Researcher: A tryptophan in a loop near the N-terminus marks this site, which otherwise lies mostly on β-strands. The target is a putative anti-sigma regulatory factor, a serine/threonine protein kinase from Thermomonosporaceae.

Its sequence is: MSWIPLGARTVPADPACVRPVRRWLAGLLAGRSPCVREITDDAVLLLSETLTNAVRYGSGPTVTCSVALLPDALHIEVTNRAGATLPHFVHDADAEHGRGLPILDALARAWGYRVLLQDHLSVWCEIETGRGR

The starting binder is this nanobody: QVKLEESGGGLVQAGRSLRLSCAASEHIESLYGMGWFRQAPGKERESVAVIRILADITSYADSVKGRFTISRDNAKKTLYLQMNSLKPEDTAVYYCAAERLPPRDFDSWGQGTQVTVSS

This is the structural model for those sequences.
């Protein structure tokens, strides 16, 4: 059992694209098992906040969202080019103050970021889908 | 883990092109990511080009940007690296790597194929 892709979507880096992406994710999860559907509201909220931050602080013309199933979790990832202030997000993730993306700490079982080649920043999170899957 | 086998390396003159192939034991579309890495004698292994499979996002090291292209053929379970305008500093052992599950690092590696670029 491994990584099961559900979908990916590239949108303009525009706040107006957040609502369509929320609907897209809800649609993807509507056709899944009950344990995945139970976390839809949390997943949509996490994606919305992560996407909003990527649009606000990133650069480049687009942002890509990708969603997949792990054996016991939903994986959500947002990737775009980092902005001139890339360290802002990384600095704000200081565990001493808990000032990163508070929603990630509250709802995700794990989250993180990865700086990719060519100034790409990827923020990922996992939401547990429950036991027994 | 995923078994990976590189091919296509060899000796080539500067300015010429070479295409590396990496055969995977599993369907590429079920992997989180794949990439090409290289290690020259006495140097650390470095990323050359990586791809997030589902997202279809590719990234390149600055030293190869505009000259190298990563691509794949899902039907053949093969990852490619097209290397154009080769330079002597591209001489290295090139490795194919795969990342089966996020958020793990690349955890499957090929044995490597030598690329030597002569003046």
């Amino acid at each position: 059992m491994s990584w099961i892709p559900l979908g990916a979507r590239t949108v303009p880096a525009d706040p107006a694209c957040v609502r369509p992406v929320r609907r897209w994710l809800a649609g993807l999860l509507a056709g899944r098992s009950p344990c995945v559907r139970e976390i839809t509201d949390d997943a949509v909220l996490l994606l919305s906040e992560t996407l909003t931050n990527a649009v606000r602080y990133g650069s480049g013309p687009t942002v890509t969202c990708s969603v997949a199933l792990l054996p016991d979790a939903l994986h959500i990832e947002v990737t775009n080019r980092a902005g001139a202030t890339l360290p802002h997000f990384v600095h704000d993730a200081d565990a001493e103050h808990g000032r990163g993306l508070p929603i990630l700490d509250a709802l995700a079982r794990a989250w993180g970021y990865r700086v990719l080649l060519q100034d790409h920043l990827s923020v990922w999170c996992e939401i547990e889908t429950g036991r027994g899957r | 883990q995923v078994k990976l086998e590189e091919s296509g390396g060899g000796l080539v003159q500067a300015g010429r092109s070479l295409r590396l192939s990496c055969a995977a034991s599993e369907h590429i579309e079920s992997l989180y990511g794949m990439g090409w890495f290289r290690q020259a004698p006495g140097k650390e292994r470095e990323s050359v080009a990586v791809i997030r499979i589902l997202a279809d996002i590719t990234s390149y090291a600055d030293s190869v940007k505009g000259r190298f292209t990563i691509s794949r053929d899902n039907a053949k379970k093969t990852l490619y690296l097209q290397m154009n305008s080769l330079k002597p500093e591209d001489t290295a052992v090139y490795y194919c790597a795969a990342e089966r599950l996020p958020p793990r690092d690349f955890d499957s590696w090929g044995q490597g194929t030598q690329v030597t670029v002569s003046s």

Modeller: The structures and binding effects we discuss are all computed rather than measured. Numbering is sequential along each chain, with no antibody scheme. The binder's CDR1 and CDR3 gather around that tryptophan, target W3, while CDR2 stretches across the strands. Target E77 and R114 present opposite charges.

Researcher: Is the R52K+E99K+R100Y+R104E variant a stronger or weaker binder than the start?

Modeller: Much weaker, in the prediction. In CDR2, K52 keeps the salt bridge to target E77. In CDR3, K99 replaces a salt bridge to target R114 with a like charge, E104 loses a backbone hydrogen bond to that arginine, and position 100 remains peripheral. Repulsion is a plausible cause, though no mutation is isolated. The start remains the parent, our best design so far.

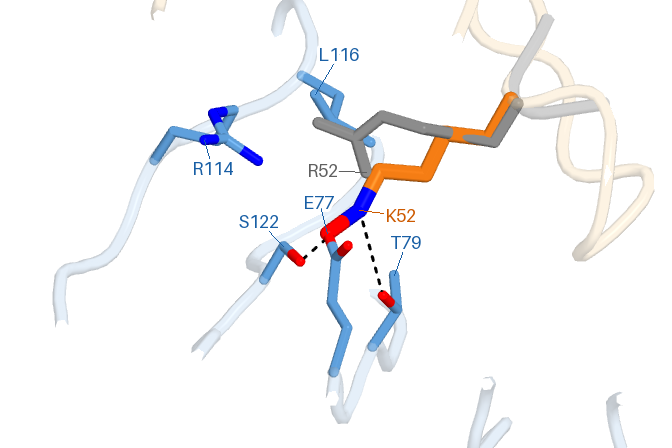
R52K with target E77, R114, L116 and S122, showing the old side chain in gray, the new in orange and target residues in blue. Only one of the repeated predictions is pictured each time, with dashes for its possible hydrogen bonds; only those that persist from model to model count as bonds in the text.

Researcher: Is A55G tolerated without loss of affinity?

Modeller: Yes, and predicted affinity even improves. Either residue only grazes the target, but CDR2 neighbours gain hydrogen bonds, from the L54 backbone to target S66 and from S59 to target H120. Binder R52 parts from target R114 and L116, and binder Y60 loses its bond to target Q118. Glycine's flexibility may let the loop resettle. This becomes the parent.

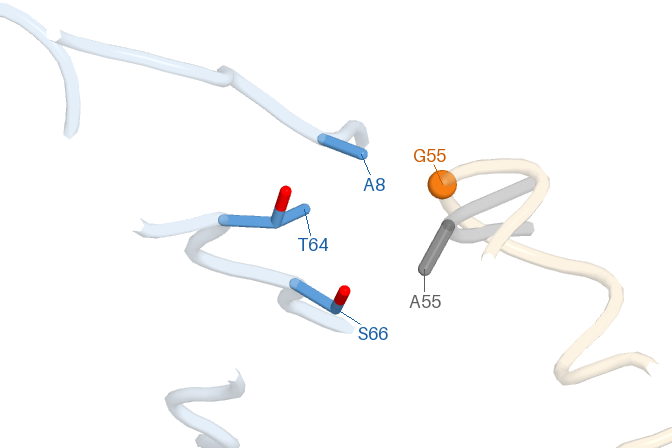
A55G with target A8, T64 and S66.

Researcher: What does P103S do to binding?

Modeller: Neutral, as modelled. The CDR3 proline rests against target W124, whereas serine merely brushes target R114, so that packing seems dispensable. The parent keeps proline.

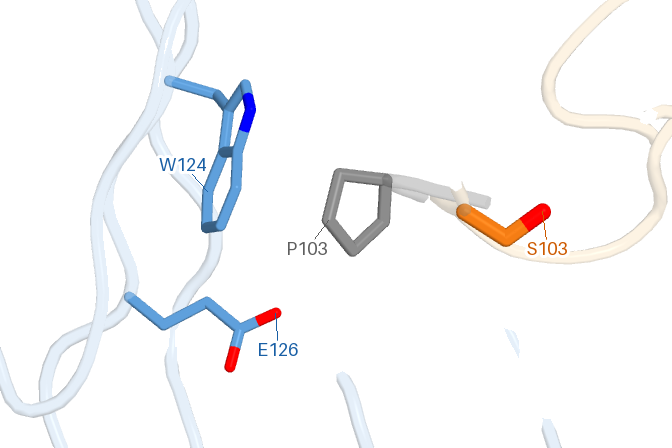
P103S with target W124 and E126.

Researcher: With R100P, would you call the binder stronger or weaker?

Modeller: Far weaker, by prediction. The arginine hardly meets the target, yet with proline there, binder Y32 loses target W3 and binder L54 loses its hydrogen bond to target S66. Some new contacts form, but proline's constrained backbone may reshape CDR3 and shift the other loops. It is dropped.

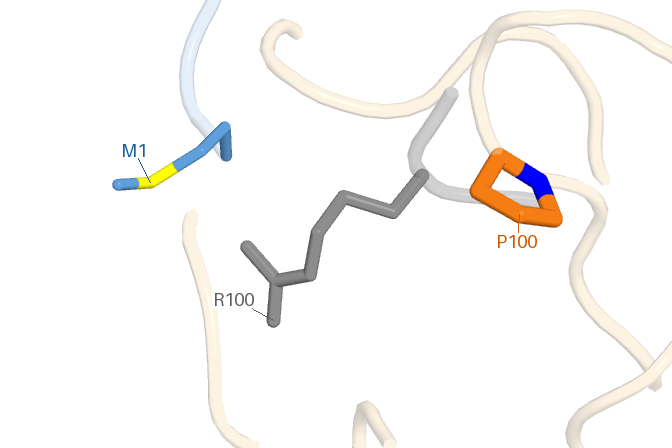
R100P with target M1.

Researcher: Tell me whether V50L+L54F+P102G improves affinity.

Modeller: No, predicted affinity drops sharply, and the parent stays. There, framework V50 touches target L117, CDR2's L54 lies over target P5, G7, A8 and S66, and CDR3's P102 meets target W3 and H75. Added bulk or a looser loop could spoil those fits, but the variant cannot be placed reliably, so contacts cannot settle the cause.

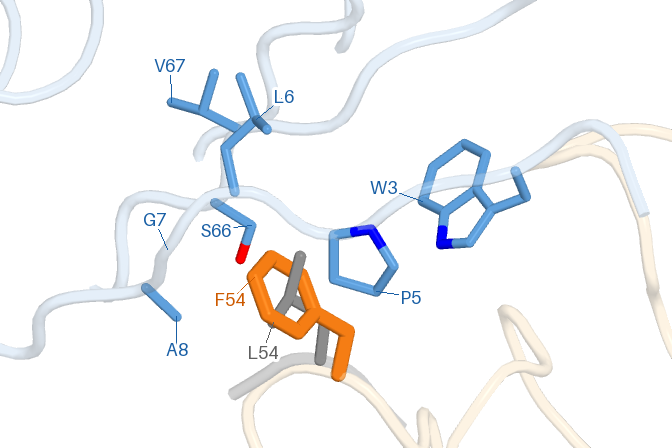
L54F with target W3, P5, G7, A8 and S66.

Researcher: Characterise the binding outcome of Y32R+L54V+L101R+P103A.

Modeller: Severely impaired binding is predicted, so none is kept. In the parent, CDR1's Y32 lies against target W3 and hydrogen-bonds to target E77. Binder L101 also covers that tryptophan, while binder L54 and P103 cover the strands. Losing so much nonpolar surface may be costly, but the new arrangement is too uncertain to interpret.

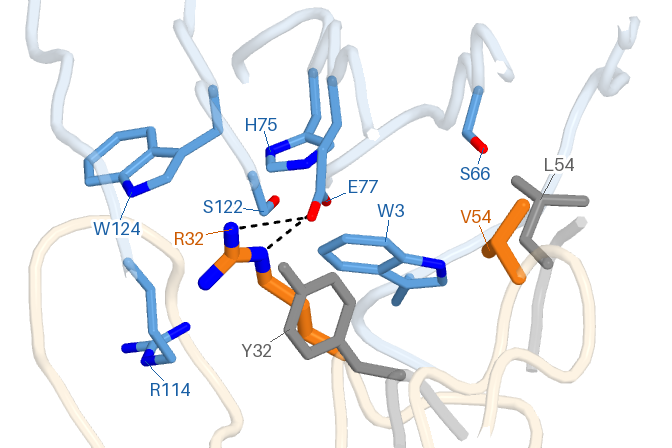
L54V and Y32R with target W3, S66, H75, E77 and R114.

Researcher: Which better describes I28L+R52L+R104P, stronger than the parent or weaker?

Modeller: Stronger, as computed. Binder L52 trades the salt bridge with target E77 for nonpolar contact with target L116. Binder P104 gives up a backbone hydrogen bond to target R114 and instead leans on it and on target W124. CDR1's position 28 has no lasting contact either way. Packing may serve better than these arginines, though the credit cannot be divided. All three carry forward.

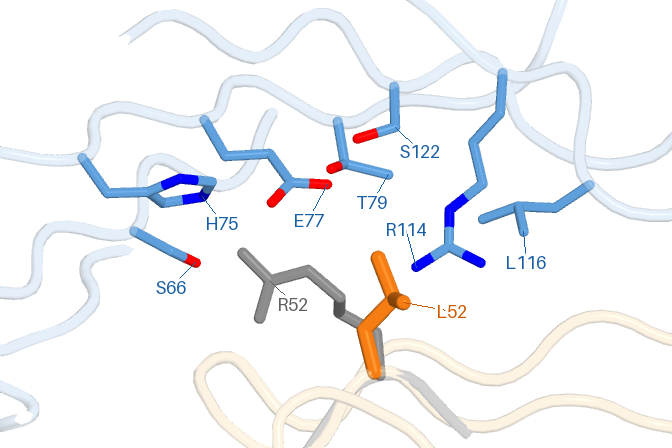
R52L with target E77, T79, R114 and L116.

Researcher: Can the binder take G55K without losing affinity?

Modeller: No, predicted affinity is lost. Where glycine skims the surface, lysine lies along target T64 and S66, forms a salt bridge with target E77 and hydrogen-bonds to target T79. Those gains don't explain the loss; perhaps desolvating lysine or losing backbone freedom costs more. Glycine stays.

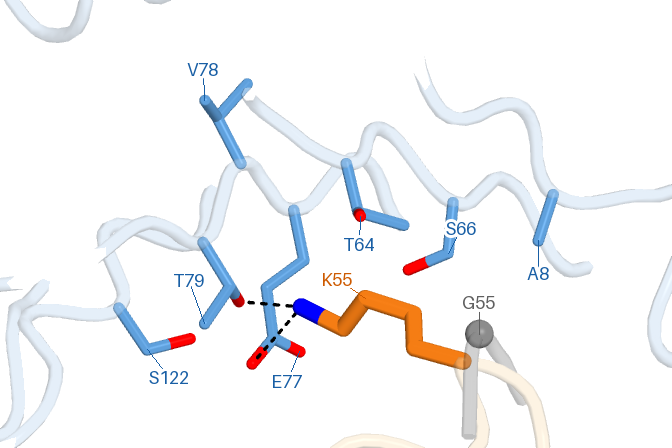
G55K with target T64, S66, E77 and T79.

Researcher: What's the effect of G33E+T58K+E99Q+F106Y on binding?

Modeller: Positive, in the prediction. The salt bridge to target R114 now comes from E33 in CDR1, while CDR3's Q99 and Y106 make no persistent contact. Binder K58, like the threonine, only grazes target D119 and H120, and CDR3 lets go of target W124. The acid may be better placed at 33, but that is not isolated. This is the new parent.

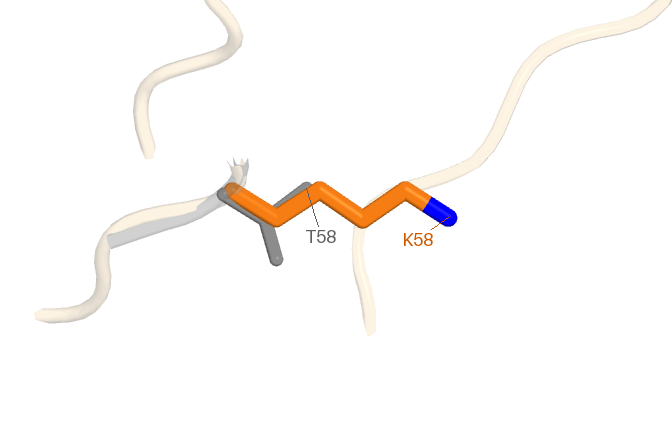
T58K, with no target residue close enough to draw.

Researcher: If S59N were made, would the binder be stronger or weaker?

Modeller: Weaker, as modelled. Asparagine keeps the hydrogen bond to target H120 and the contacts with target L116 and L117, but presses on the histidine in place of target D119. The smaller serine probably fits this turn better, and it stays.

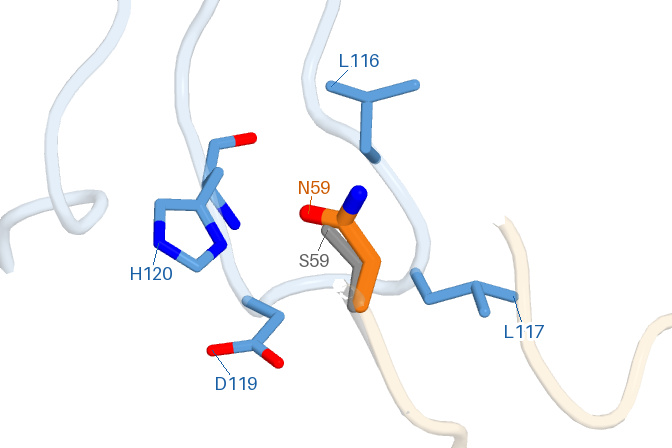
S59N with target L116, L117, D119 and H120.

Researcher: Does L52S improve affinity?

Modeller: No, computed affinity falls steeply. Serine loses leucine's contact with target L116. Binder S59 also loses target L116 and D119, and binder I57 loses target H120, suggesting that leucine helps seat much of CDR2. The parent keeps it.

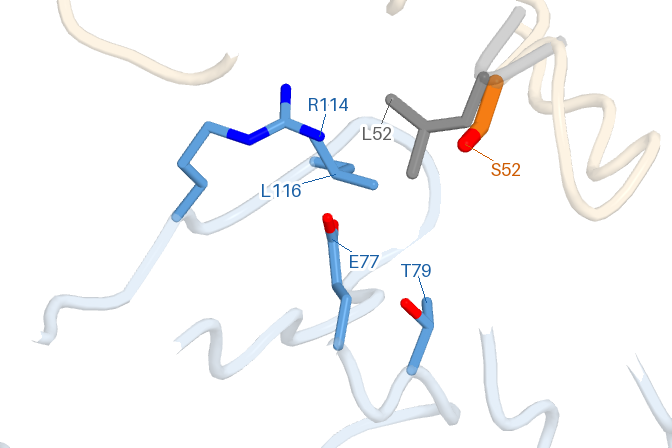
L52S with target E77, T79, R114 and L116.

Researcher: How would you characterise L31F+Y32D+R100D?

Modeller: Greatly impaired binding is expected, and the parent stands. Binder L31 and R100 only brush target W3, but Y32D removes a ring that sits against it and could put an acid near target E77. That is inference, since no dependable bound structure emerges.

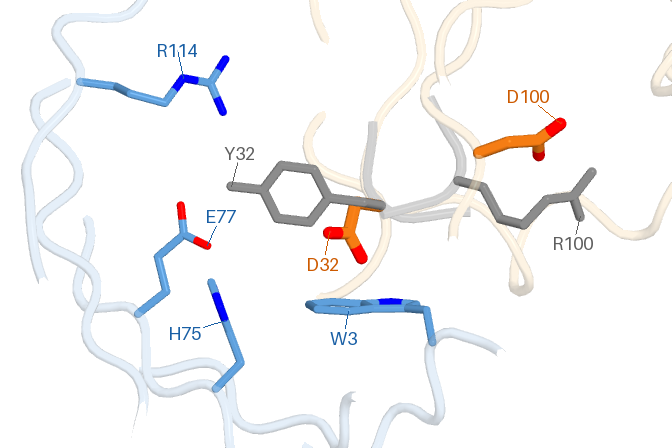
Y32D and R100D, laid onto the parent's pose, with target W3, H75, E77 and R114.

Researcher: Is K58T+Q99K+R100Y stronger or weaker than the parent?

Modeller: Weaker, by prediction, so it is set aside. Binder positions 58 and 100 stay marginal, but K99 brings positive charge near target R114, and binder P104 loses its contact there. Repulsion would fit both variants carrying K99, although both also carry Y100.

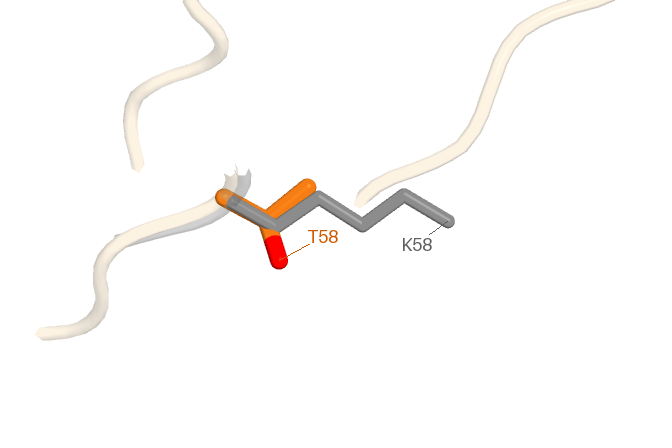
K58T, with no target residue near enough to show.

Researcher: Is E29L+Y32L+L52N+P104R tolerated?

Modeller: No, much predicted affinity is lost, and the parent is unchanged. Binder E29 is peripheral, but the other mutations replace partners of target W3, E77, L116 and R114 together. With no trustworthy placement for the variant, the blame cannot be assigned.

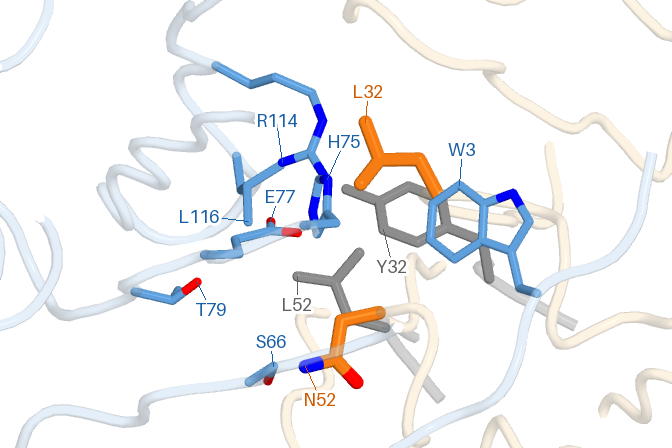
Y32L and L52N with target W3, E77, R114 and L116.

Researcher: Briefly, how does L31F+Y32R+S59A+L101Y affect binding?

Modeller: Negatively, as computed. Binder F31 still only grazes target W3, while binder Y101 keeps that tryptophan and reaches target M1 and L70. Binder R32 forms a salt bridge with target E77 but approaches positive target R114. Binder A59 cannot hydrogen-bond to target H120, and both it and binder Y60 lose target D119. Those costs may outweigh the gains. The variant is not kept.

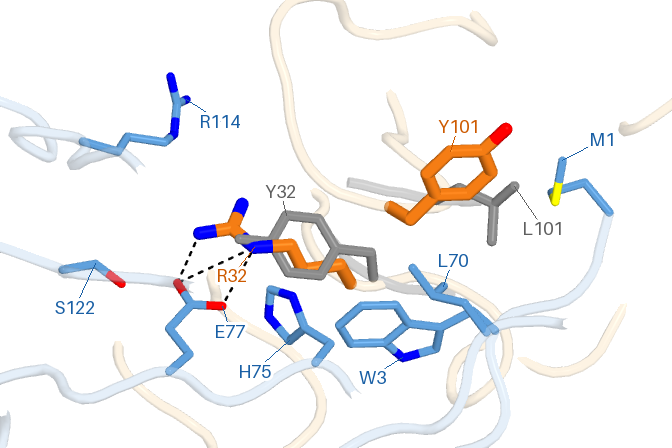
Y32R and L101Y with target M1, W3, L70, E77 and R114.

Researcher: Which design is best overall?

Modeller: The one carrying I28L+G33E+R52L+A55G+T58K+E99Q+R104P+F106Y. It is predicted to bind far better than the start, with a confidently modelled interface.

Its sequence is: QVKLEESGGGLVQAGRSLRLSCAASEHLESLYEMGWFRQAPGKERESVAVILILGDIKSYADSVKGRFTISRDNAKKTLYLQMNSLKPEDTAVYYCAAQRLPPPDYDSWGQGTQVTVSS

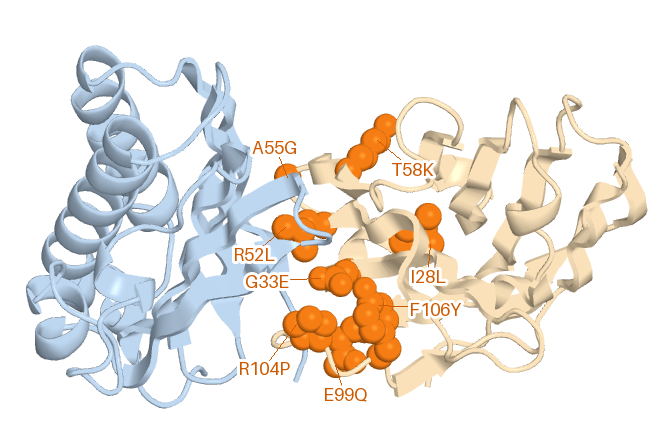
The whole final complex, with the target pale blue, the binder pale orange and side chains that differ from the start as orange spheres.

Researcher: What does this target want from a binder?

Modeller: The predictions favor nonpolar packing with a few well-placed polar groups. Binder Y32, L101 and P102 surround target W3, with the tyrosine also hydrogen-bonding to target E77. Binder L54 and I57 cover the strands, while V50 and L52 meet target L117 and L116. Target R114 takes an acid, binder E33, with binder P104 alongside, and framework K65 pairs with target D119.

Single mutations give the clearest preferences in the binder: leucine over serine at 52, glycine over alanine or lysine at 55, serine over asparagine at 59, and no proline at 100. Combined variants argue, less directly, against adding positive charge near target R114 or replacing several packing residues at once. Extra contacts alone do not ensure better predicted binding, and residues that scarcely reach the target can still matter.